Designing an antibody against a bacterial Trm112 family protein

An isoleucine on a helix of the target, a bacterial Trm112 family protein, sits where the heavy-chain and light-chain loops of this antibody Fv meet. Around it lie charged side chains and a largely hydrophobic target loop. All structures and binding outcomes here are computed predictions, and none has been measured.

Target sequence: MISKDLLDILCCPETKADLVLEGDSLISTDKATRRKYRIENDIPIMLIEESLQLTEDEWKQIMLKHGKPTE

Starting antibody: VH: QVQLVQSGAEVKKPGSSVKVSCKASGGTFSNYAISWVRQAPGQGLEWMGGIYVLYGKTNYAQKFQGRVTITADESSAYMELSSLRSEDTAVYYCATGDFYAVLGLFDYWGQGTLVTVSS VL: DIQMTQSPSTLSASVGDRVTITCRASQNVKKFLAWYQQKPGKAPNLLIYKASTLQTGVPSRFSGSGSGTEFTLTISSLQPDDLATYYCQQFFLPVTFGQGTKVEVK

Backbone model:
Amino acid sequence: MISKDLLDILCCPETKADLVLEGDSLISTDKATRRKYRIENDIPIMLIEESLQLTEDEWKQIMLKHGKPTE
Amino acid sequence: QVQLVQSGAEVKKPGSSVKVSCKASGGTFSNYAISWVRQAPGQGLEWMGGIYVLYGKTNYAQKFQGRVTITADESSAYMELSSLRSEDTAVYYCATGDFYAVLGLFDYWGQGTLVTVSS
Amino acid sequence: DIQMTQSPSTLSASVGDRVTITCRASQNVKKFLAWYQQKPGKAPNLLIYKASTLQTGVPSRFSGSGSGTEFTLTISSLQPDDLATYYCQQFFLPVTFGQGTKVEVK
């Protein structure tokens, strides 16, 4: 599991938006880009070209779960 | 916990290249993000670029794009700077930290490698 | 690129003085700012990350504050061991450092 200390010093490399930890992934709180960065062996893969883009519905559900704005 | 040991000082002629090594011990090397930072005599710190060892991805400062190449193998990172000029005379440091995905936060530094460029 | 500007460039102080160094970023860097201490002939040491979090082993007389574009490093009571050059650094890519602040004995 990645540490809270690491999470607190990471941001989305595309937009600088905050990230939330969901399962084995870090999800950008930026609605327009909705990036998902996987975590492998406790190391976040913070590369845009290795990321996925969530659908608005997937992203919104994750934001709601973490108490983050959906708009 | 991780120790970074760099190769020895070098004297180079203008127009040549230099390759500095940085051997890591302690920890799992593939987990680290290794950066290279230089410091000209009497001057401040200047980030050159770095590598996320696990996936081999590099980032370079714009100033050095095209002249610097950063690579890594199983236990070492390397920085090669080409087309050397006198302004490249500096101490070159490798640096890393315990925050593996963060290329720019440096808990651990190598001892530095003086590269002198003179005719 | 995000430019980091430190002030002052050089500072003379006596042991026991309160020392304040400021750092300004050309763009909002949130709290993604670090401070380093460097003594002559040595590699830098990380003092503070995330603007205000002390690195393990750093004396409590060091503190950091600020967010966005304005940041401060404070040494509450300068000790002989604190005579060094201090650098701020933002850690978005590409990484950039301030030009440094040399702290000298008055």
């Amino acid at each position: 599991m990645i540490s809270k200390d690491l999470l607190d010093i990471l941001c989305c490399p595309e937009t600088k938006a905050d990230l939330v930890l969901e399962g084995d992934s870090l999800i950008s709180t930026d609605k327009a880009t909705r990036r998902k960065y996987r975590i492998e062996n406790d190391i976040p893969i913070m590369l845009i070209e290795e990321s996925l883009q969530l659908t608005e519905d997937e992203w919104k559900q994750i934001m709601l779960k973490h108490g983050k704005p959906t708009e | 916990q991780v120790q970074l040991v760099q190769s020895g000082a070098e004297v180079k002629k203008p127009g040549s290249s230099v390759k500095v090594s940085c051997k890591a011990s302690g920890g799992t090397f593939s987990n680290y993000a290794i950066s290279w930072v230089r410091q000209a005599p009497g001057q401040g710190l200047e980030w050159m670029g770095g590598i996320y060892v696990l996936y081999g991805k590099t980032n370079y400062a714009q100033k050095f794009q095209g002249r610097v190449t950063i690579t890594a193998d199983e236990s070492s990172a390397y920085m090669e700077l080409s087309s050397l000029r006198s302004e490249d005379t500096a101490v070159y440091y490798c640096a890393t930290g315990d925050f593996y995905a963060v290329l720019g936060l440096f808990d651990y530094w190598g001892q530095g490698t003086l590269v002198t460029v003179s005719s | 690129d995000i430019q980091m500007t430190q002030s002052p460039s050089t500072l003379s102080a006596s042991v026991g003085d309160r020392v304040t160094i400021t750092c300004r970023a050309s763009q909002n860097v949130k709290k993604f700012l670090a401070w380093y201490q460097q003594k002559p002939g040595k590699a830098p040491n990380l003092l503070i990350y995330k603007a205000s979090t002390l690195q393990t082993g750093v004396p409590s007389r060091f503190s950091g504050s600020g967010s966005g574009t304005e940041f401060t490093l404070t040494i509450s009571s300068l000790q002989p061991d604190d005579l060094a050059t201090y650098y701020c650094q933002q850690f978005f890519l590409p990484v950039t450092f301030g030009q440094g602040t040399k702290v000298e004995v008055k």

Numbering runs sequentially along each chain and follows no antibody scheme. Each trial is compared with the parent sequence, the best design up to that point.

1. Q: Suppose heavy-chain Tyr55Asp is introduced. What happens to binding?

A: It is predicted to weaken greatly, so the parent sequence stays. This CDR-H2 tyrosine rests against target Ile45 and Leu47, and a short, charged aspartate probably suits that greasy surface poorly. The variant yields no reliable pose, so its contacts are unknown.

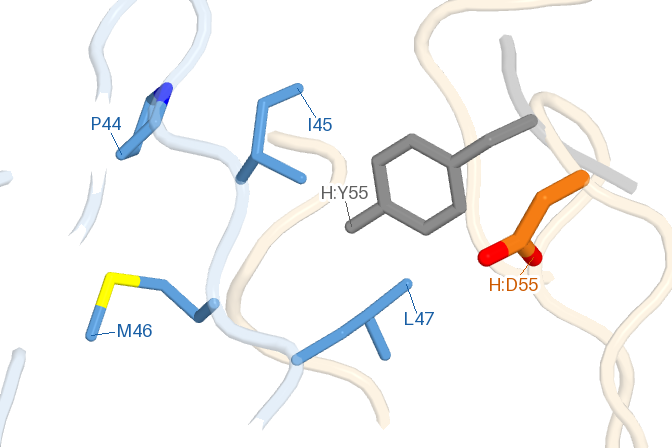
Heavy-chain Tyr55Asp, with the old side chain in gray, the new one in orange, and target Pro44, Ile45, Met46 and Leu47 in blue. Dashes in these pictures mark polar contacts in a single prediction; a bond that most other predictions lack is treated as absent in the text.

2. Q: In brief, what is the expected effect of light-chain Leu93Asp?

A: It is expected to enhance binding and is carried forward. The CDR-L3 leucine has no lasting contact with the target, whereas aspartate lies against target Lys16 and forms a salt bridge with it. That charge pairing probably explains the gain, perhaps helped by a new hydrogen bond from light-chain Tyr49 to target Asp5.

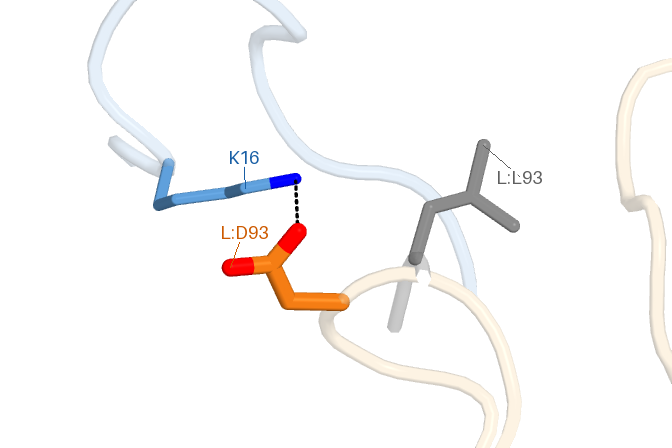
Light-chain Leu93Asp beside target Lys16, with the old binder laid onto the new pose.

3. Q: Would you expect light-chain Tyr49Thr to help the antibody engage the target?

A: No, it is predicted to hinder engagement and is dropped. Threonine at this framework position seems too short to replace the tyrosine's hydrogen bond to target Asp5. Light-chain Phe32 also loses contact with target Leu10, and light-chain Lys50 loses its salt bridge to target Asp8.

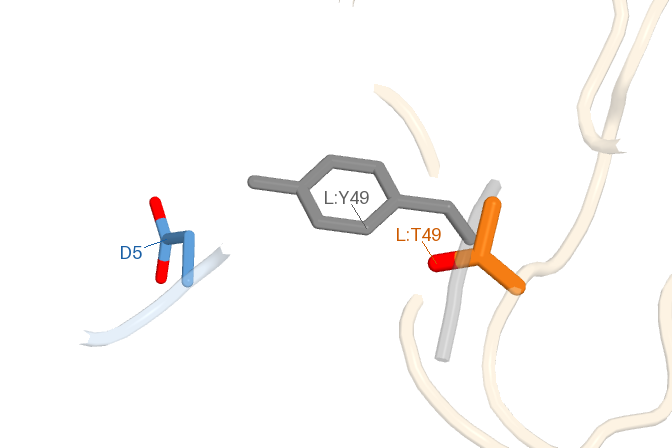
Light-chain Tyr49Thr near target Asp5.

4. Q: Would ordering heavy-chain Lys57Leu give me a better binder?

A: No, the prediction is a worse binder, so lysine stays. This CDR-H2 residue leans on target Leu47 and pairs with target Glu49. Leucine cannot form the salt bridge and only grazes Leu47, so its hydrophobicity appears to buy little.

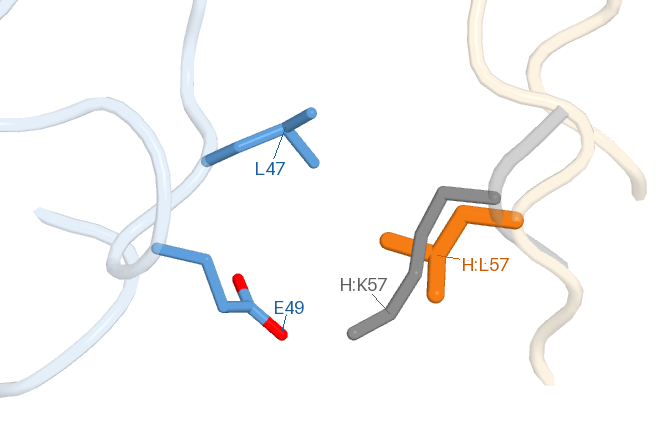
Heavy-chain Lys57Leu with target Leu47 and Glu49.

5. Q: Suppose heavy-chain Ala101Phe + light-chain Lys30Tyr are introduced. How does binding respond?

A: Predicted binding falls sharply, and neither mutation is kept. In the parent sequence, the CDR-H3 alanine sits against target Pro44, while the CDR-L1 lysine hydrogen-bonds to the backbone of target Lys16 and forms a salt bridge with target Asp18. Crowding and a lost charge pair are both plausible causes, but the variant has no dependable pose and the effects cannot be separated.

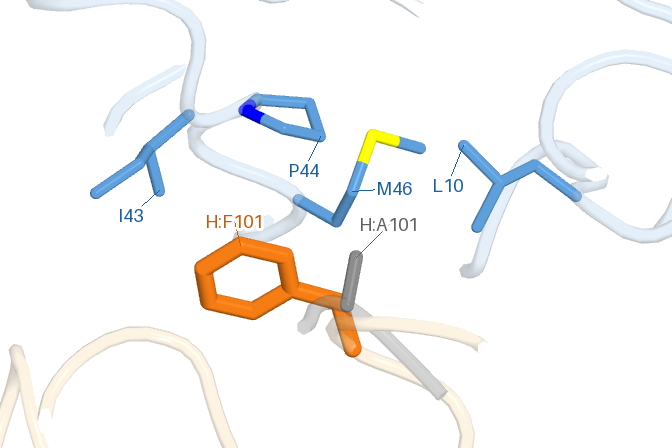
Heavy-chain Ala101Phe among target Leu10, Ile43, Pro44 and Met46.

6. Q: For a short answer, what should heavy-chain Leu54Phe do to binding?

A: It is expected to strengthen binding and joins the parent sequence. The CDR-H2 leucine merely brushes target Ile43 and Ile45, while phenylalanine settles against both. The larger ring probably fills space over this hydrophobic patch.

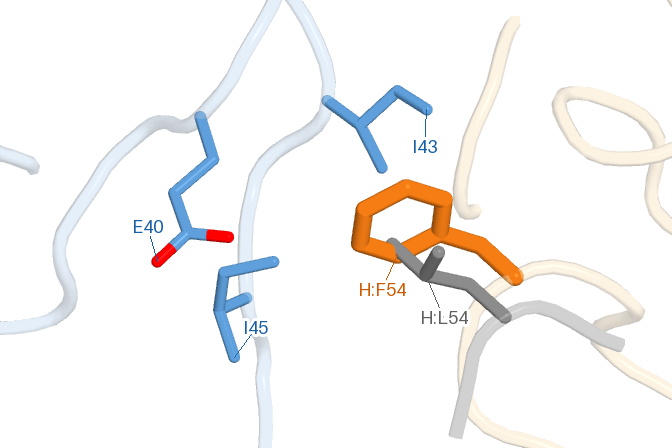
Heavy-chain Leu54Phe with target Glu40, Ile43 and Ile45.

7. Q: Would you expect heavy-chain Tyr55Trp + Ala101Tyr to aid engagement?

A: No, modelled engagement is far poorer, and the pair is discarded. Tryptophan exchanges the contacts with target Ile45 and Leu47 for contact with Met46 and a hydrogen bond to the Pro44 backbone. The new tyrosine reaches target Leu6 and Ile43 as well as Pro44. However, heavy-chain Asn31 and Tyr100 leave target Ile43, and heavy-chain Phe54 leaves target Ile45, suggesting that the added bulk displaces useful neighbours.

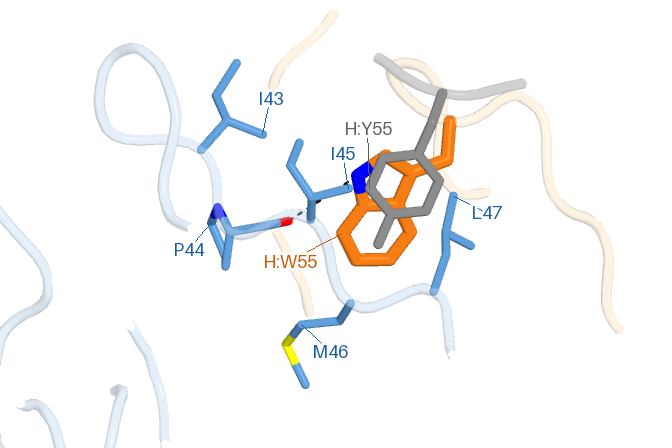
Heavy-chain Tyr55Trp along target Ile43 through Leu47.

8. Q: Would ordering heavy-chain Tyr55His + light-chain Tyr49Ile improve on the parent sequence?

A: No, this is computed to be a weaker binder, so both tyrosines remain. Histidine, smaller and more polar, still touches target Leu47 but loses Ile45. Isoleucine gives up the hydrogen bond to target Asp5 and finds no stable substitute. Either loss could account for the decline.

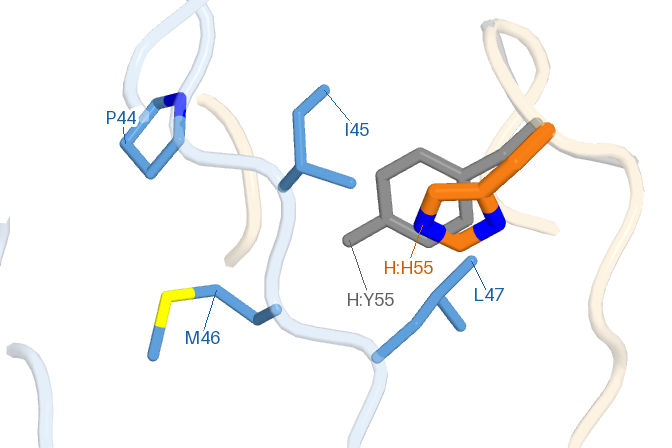
Heavy-chain Tyr55His with target Pro44, Ile45, Met46 and Leu47.

9. Q: Suppose light-chain Lys30Asp is made. What becomes of binding?

A: It is predicted to weaken, and lysine is retained. The hydrogen bond to the target Lys16 backbone and the salt bridge to target Asp18 both disappear. Aspartate instead puts a negative charge close to Asp18, which likely repels it. Light-chain Phe32 also slips away from target Leu10.

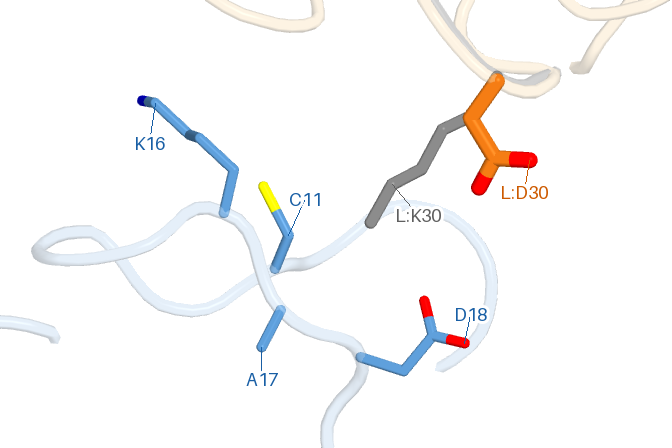
Light-chain Lys30Asp near target Cys11, Lys16, Ala17 and Asp18.

10. Q: Briefly, what effect is expected from heavy-chain Ala101Tyr alone?

A: It is expected to diminish binding and is set aside. Tyrosine keeps the contact with target Pro44 and adds Ile43, but heavy-chain Asn31 and Tyr100 lose their hold on that isoleucine. The bond from light-chain Tyr49 to target Asp5 goes too. A large ring here seems to disturb more than it adds.

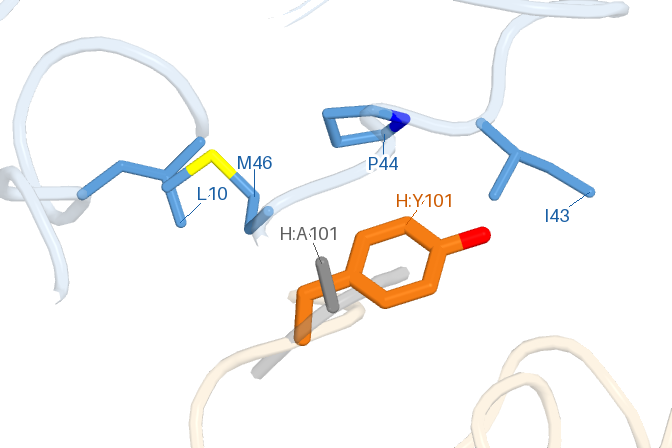
Heavy-chain Ala101Tyr among target Leu10, Ile43, Pro44 and Met46.

11. Q: Would you expect heavy-chain Asn31Arg + Tyr100Val to help?

A: Yes, the pair is predicted to help, and both mutations are carried forward. Arginine in CDR-H1 and valine in CDR-H3 lie against target Ile43, as their predecessors do, and the long arginine adds a hydrogen bond to the backbone of target Asn41. That bond may contribute, but neither mutation is tried alone, so the credit belongs to the pair.

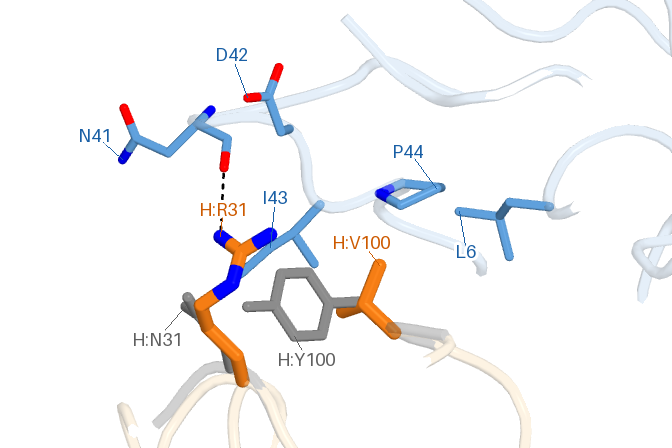
Heavy-chain Asn31Arg + Tyr100Val with target Leu6 and Asn41 through Pro44.

12. Q: Would ordering heavy-chain Phe54Leu give me a better binder than I have now?

A: No, the reversion is predicted to bind less well, so phenylalanine stays. Leucine holds target Ile43 but misses Ile45, and heavy-chain Arg31 loses its hydrogen bond to target Asn41. As in trial 6, spanning both isoleucines appears to matter.

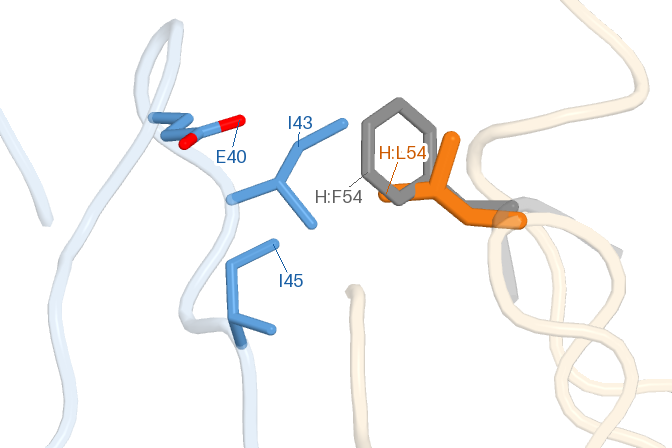
Heavy-chain Phe54Leu with target Glu40, Ile43 and Ile45.

13. Q: Suppose heavy-chain Val100Lys + light-chain Lys50His are introduced. What follows?

A: Modelled binding drops steeply, and the parent sequence stands. The valine rests on target Ile43, while the CDR-L2 lysine lies against target Ile9 and forms salt bridges with Asp5 and Asp8. The mutations put a charge at a hydrophobic contact and a mostly neutral histidine at an acidic one. Either could hurt, though no trustworthy pose is available to check.

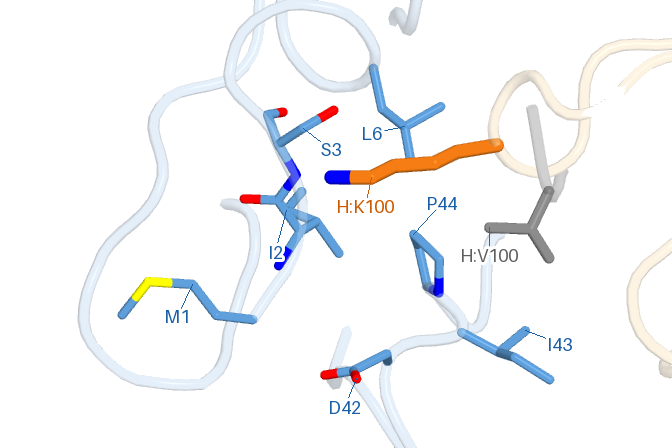
Heavy-chain Val100Lys laid onto the earlier design's pose, near target residues including Leu6, Asp42, Ile43 and Pro44.

14. Q: What is the expected effect of heavy-chain Val100Pro + Ala101Ile?

A: Binding is expected to stay about the same, so the pair is not adopted. Proline touches target Leu6 in place of Ile43, and isoleucine extends the contact with target Pro44 to Leu10 and Met46. Meanwhile heavy-chain Lys57 comes off target Leu47. The gains and losses may cancel.

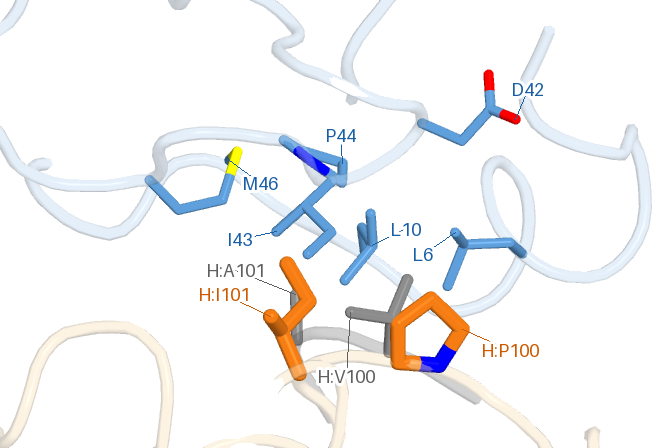
Heavy-chain Val100Pro + Ala101Ile with target Leu6, Leu10, Asp42, Ile43, Pro44 and Met46.

15. Q: Would you expect light-chain Lys30Asp to help in the current parent sequence?

A: No, it is again predicted to hinder engagement and is left out. The lysine's bonds to target Lys16 and Asp18 give way to like charges facing each other, and light-chain Phe32 loses target Leu10. The apparent repulsion persists despite the heavy-chain changes since trial 9.

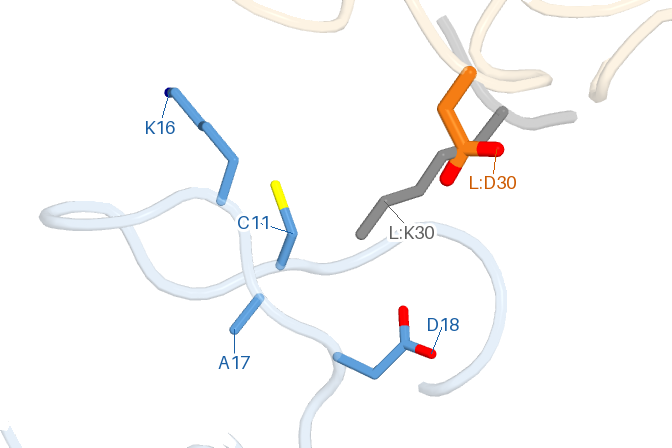
Light-chain Lys30Asp beside target Cys11, Lys16, Ala17 and Asp18.

The best design carries heavy-chain Asn31Arg + Leu54Phe + Tyr100Val and light-chain Leu93Asp. It is predicted to bind far better than the starting antibody, with a confidently modelled interface.

Final antibody: VH: QVQLVQSGAEVKKPGSSVKVSCKASGGTFSRYAISWVRQAPGQGLEWMGGIYVFYGKTNYAQKFQGRVTITADESSAYMELSSLRSEDTAVYYCATGDFVAVLGLFDYWGQGTLVTVSS VL: DIQMTQSPSTLSASVGDRVTITCRASQNVKKFLAWYQQKPGKAPNLLIYKASTLQTGVPSRFSGSGSGTEFTLTISSLQPDDLATYYCQQFFDPVTFGQGTKVEVK

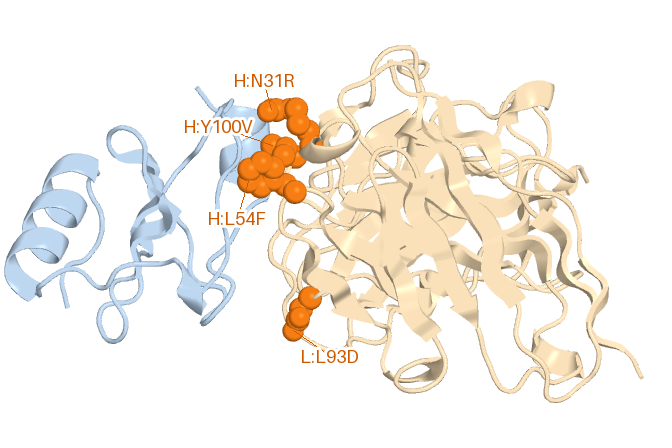
The whole final complex, with the target in pale blue, the antibody in pale orange and side chains that differ from the start as orange spheres.

The predictions favor hydrophobic cover for the target loop from Ile43 to Leu47, supplied by aromatic heavy-chain Phe54 and Tyr55, the long side chain of Lys57, and the pair Arg31 and Val100. Heavy-chain Phe99 and Val102 and light-chain Phe32 and Phe91 surround target Ile9, while light-chain Phe92 covers target Cys11 and Lys16, although no trial varies these positions.

At the polar contacts, the predictions favor light-chain Lys30 opposite target Asp18, light-chain Lys50 opposite target Asp5 and Asp8, light-chain Asp93 opposite target Lys16, and tyrosine at light-chain 49. They disfavor aspartate at light-chain 30 or heavy-chain 55, leucine at heavy-chain 54 or 57, and aromatic rings at heavy-chain 101, where alanine suffices and isoleucine is tolerated alongside proline at 100.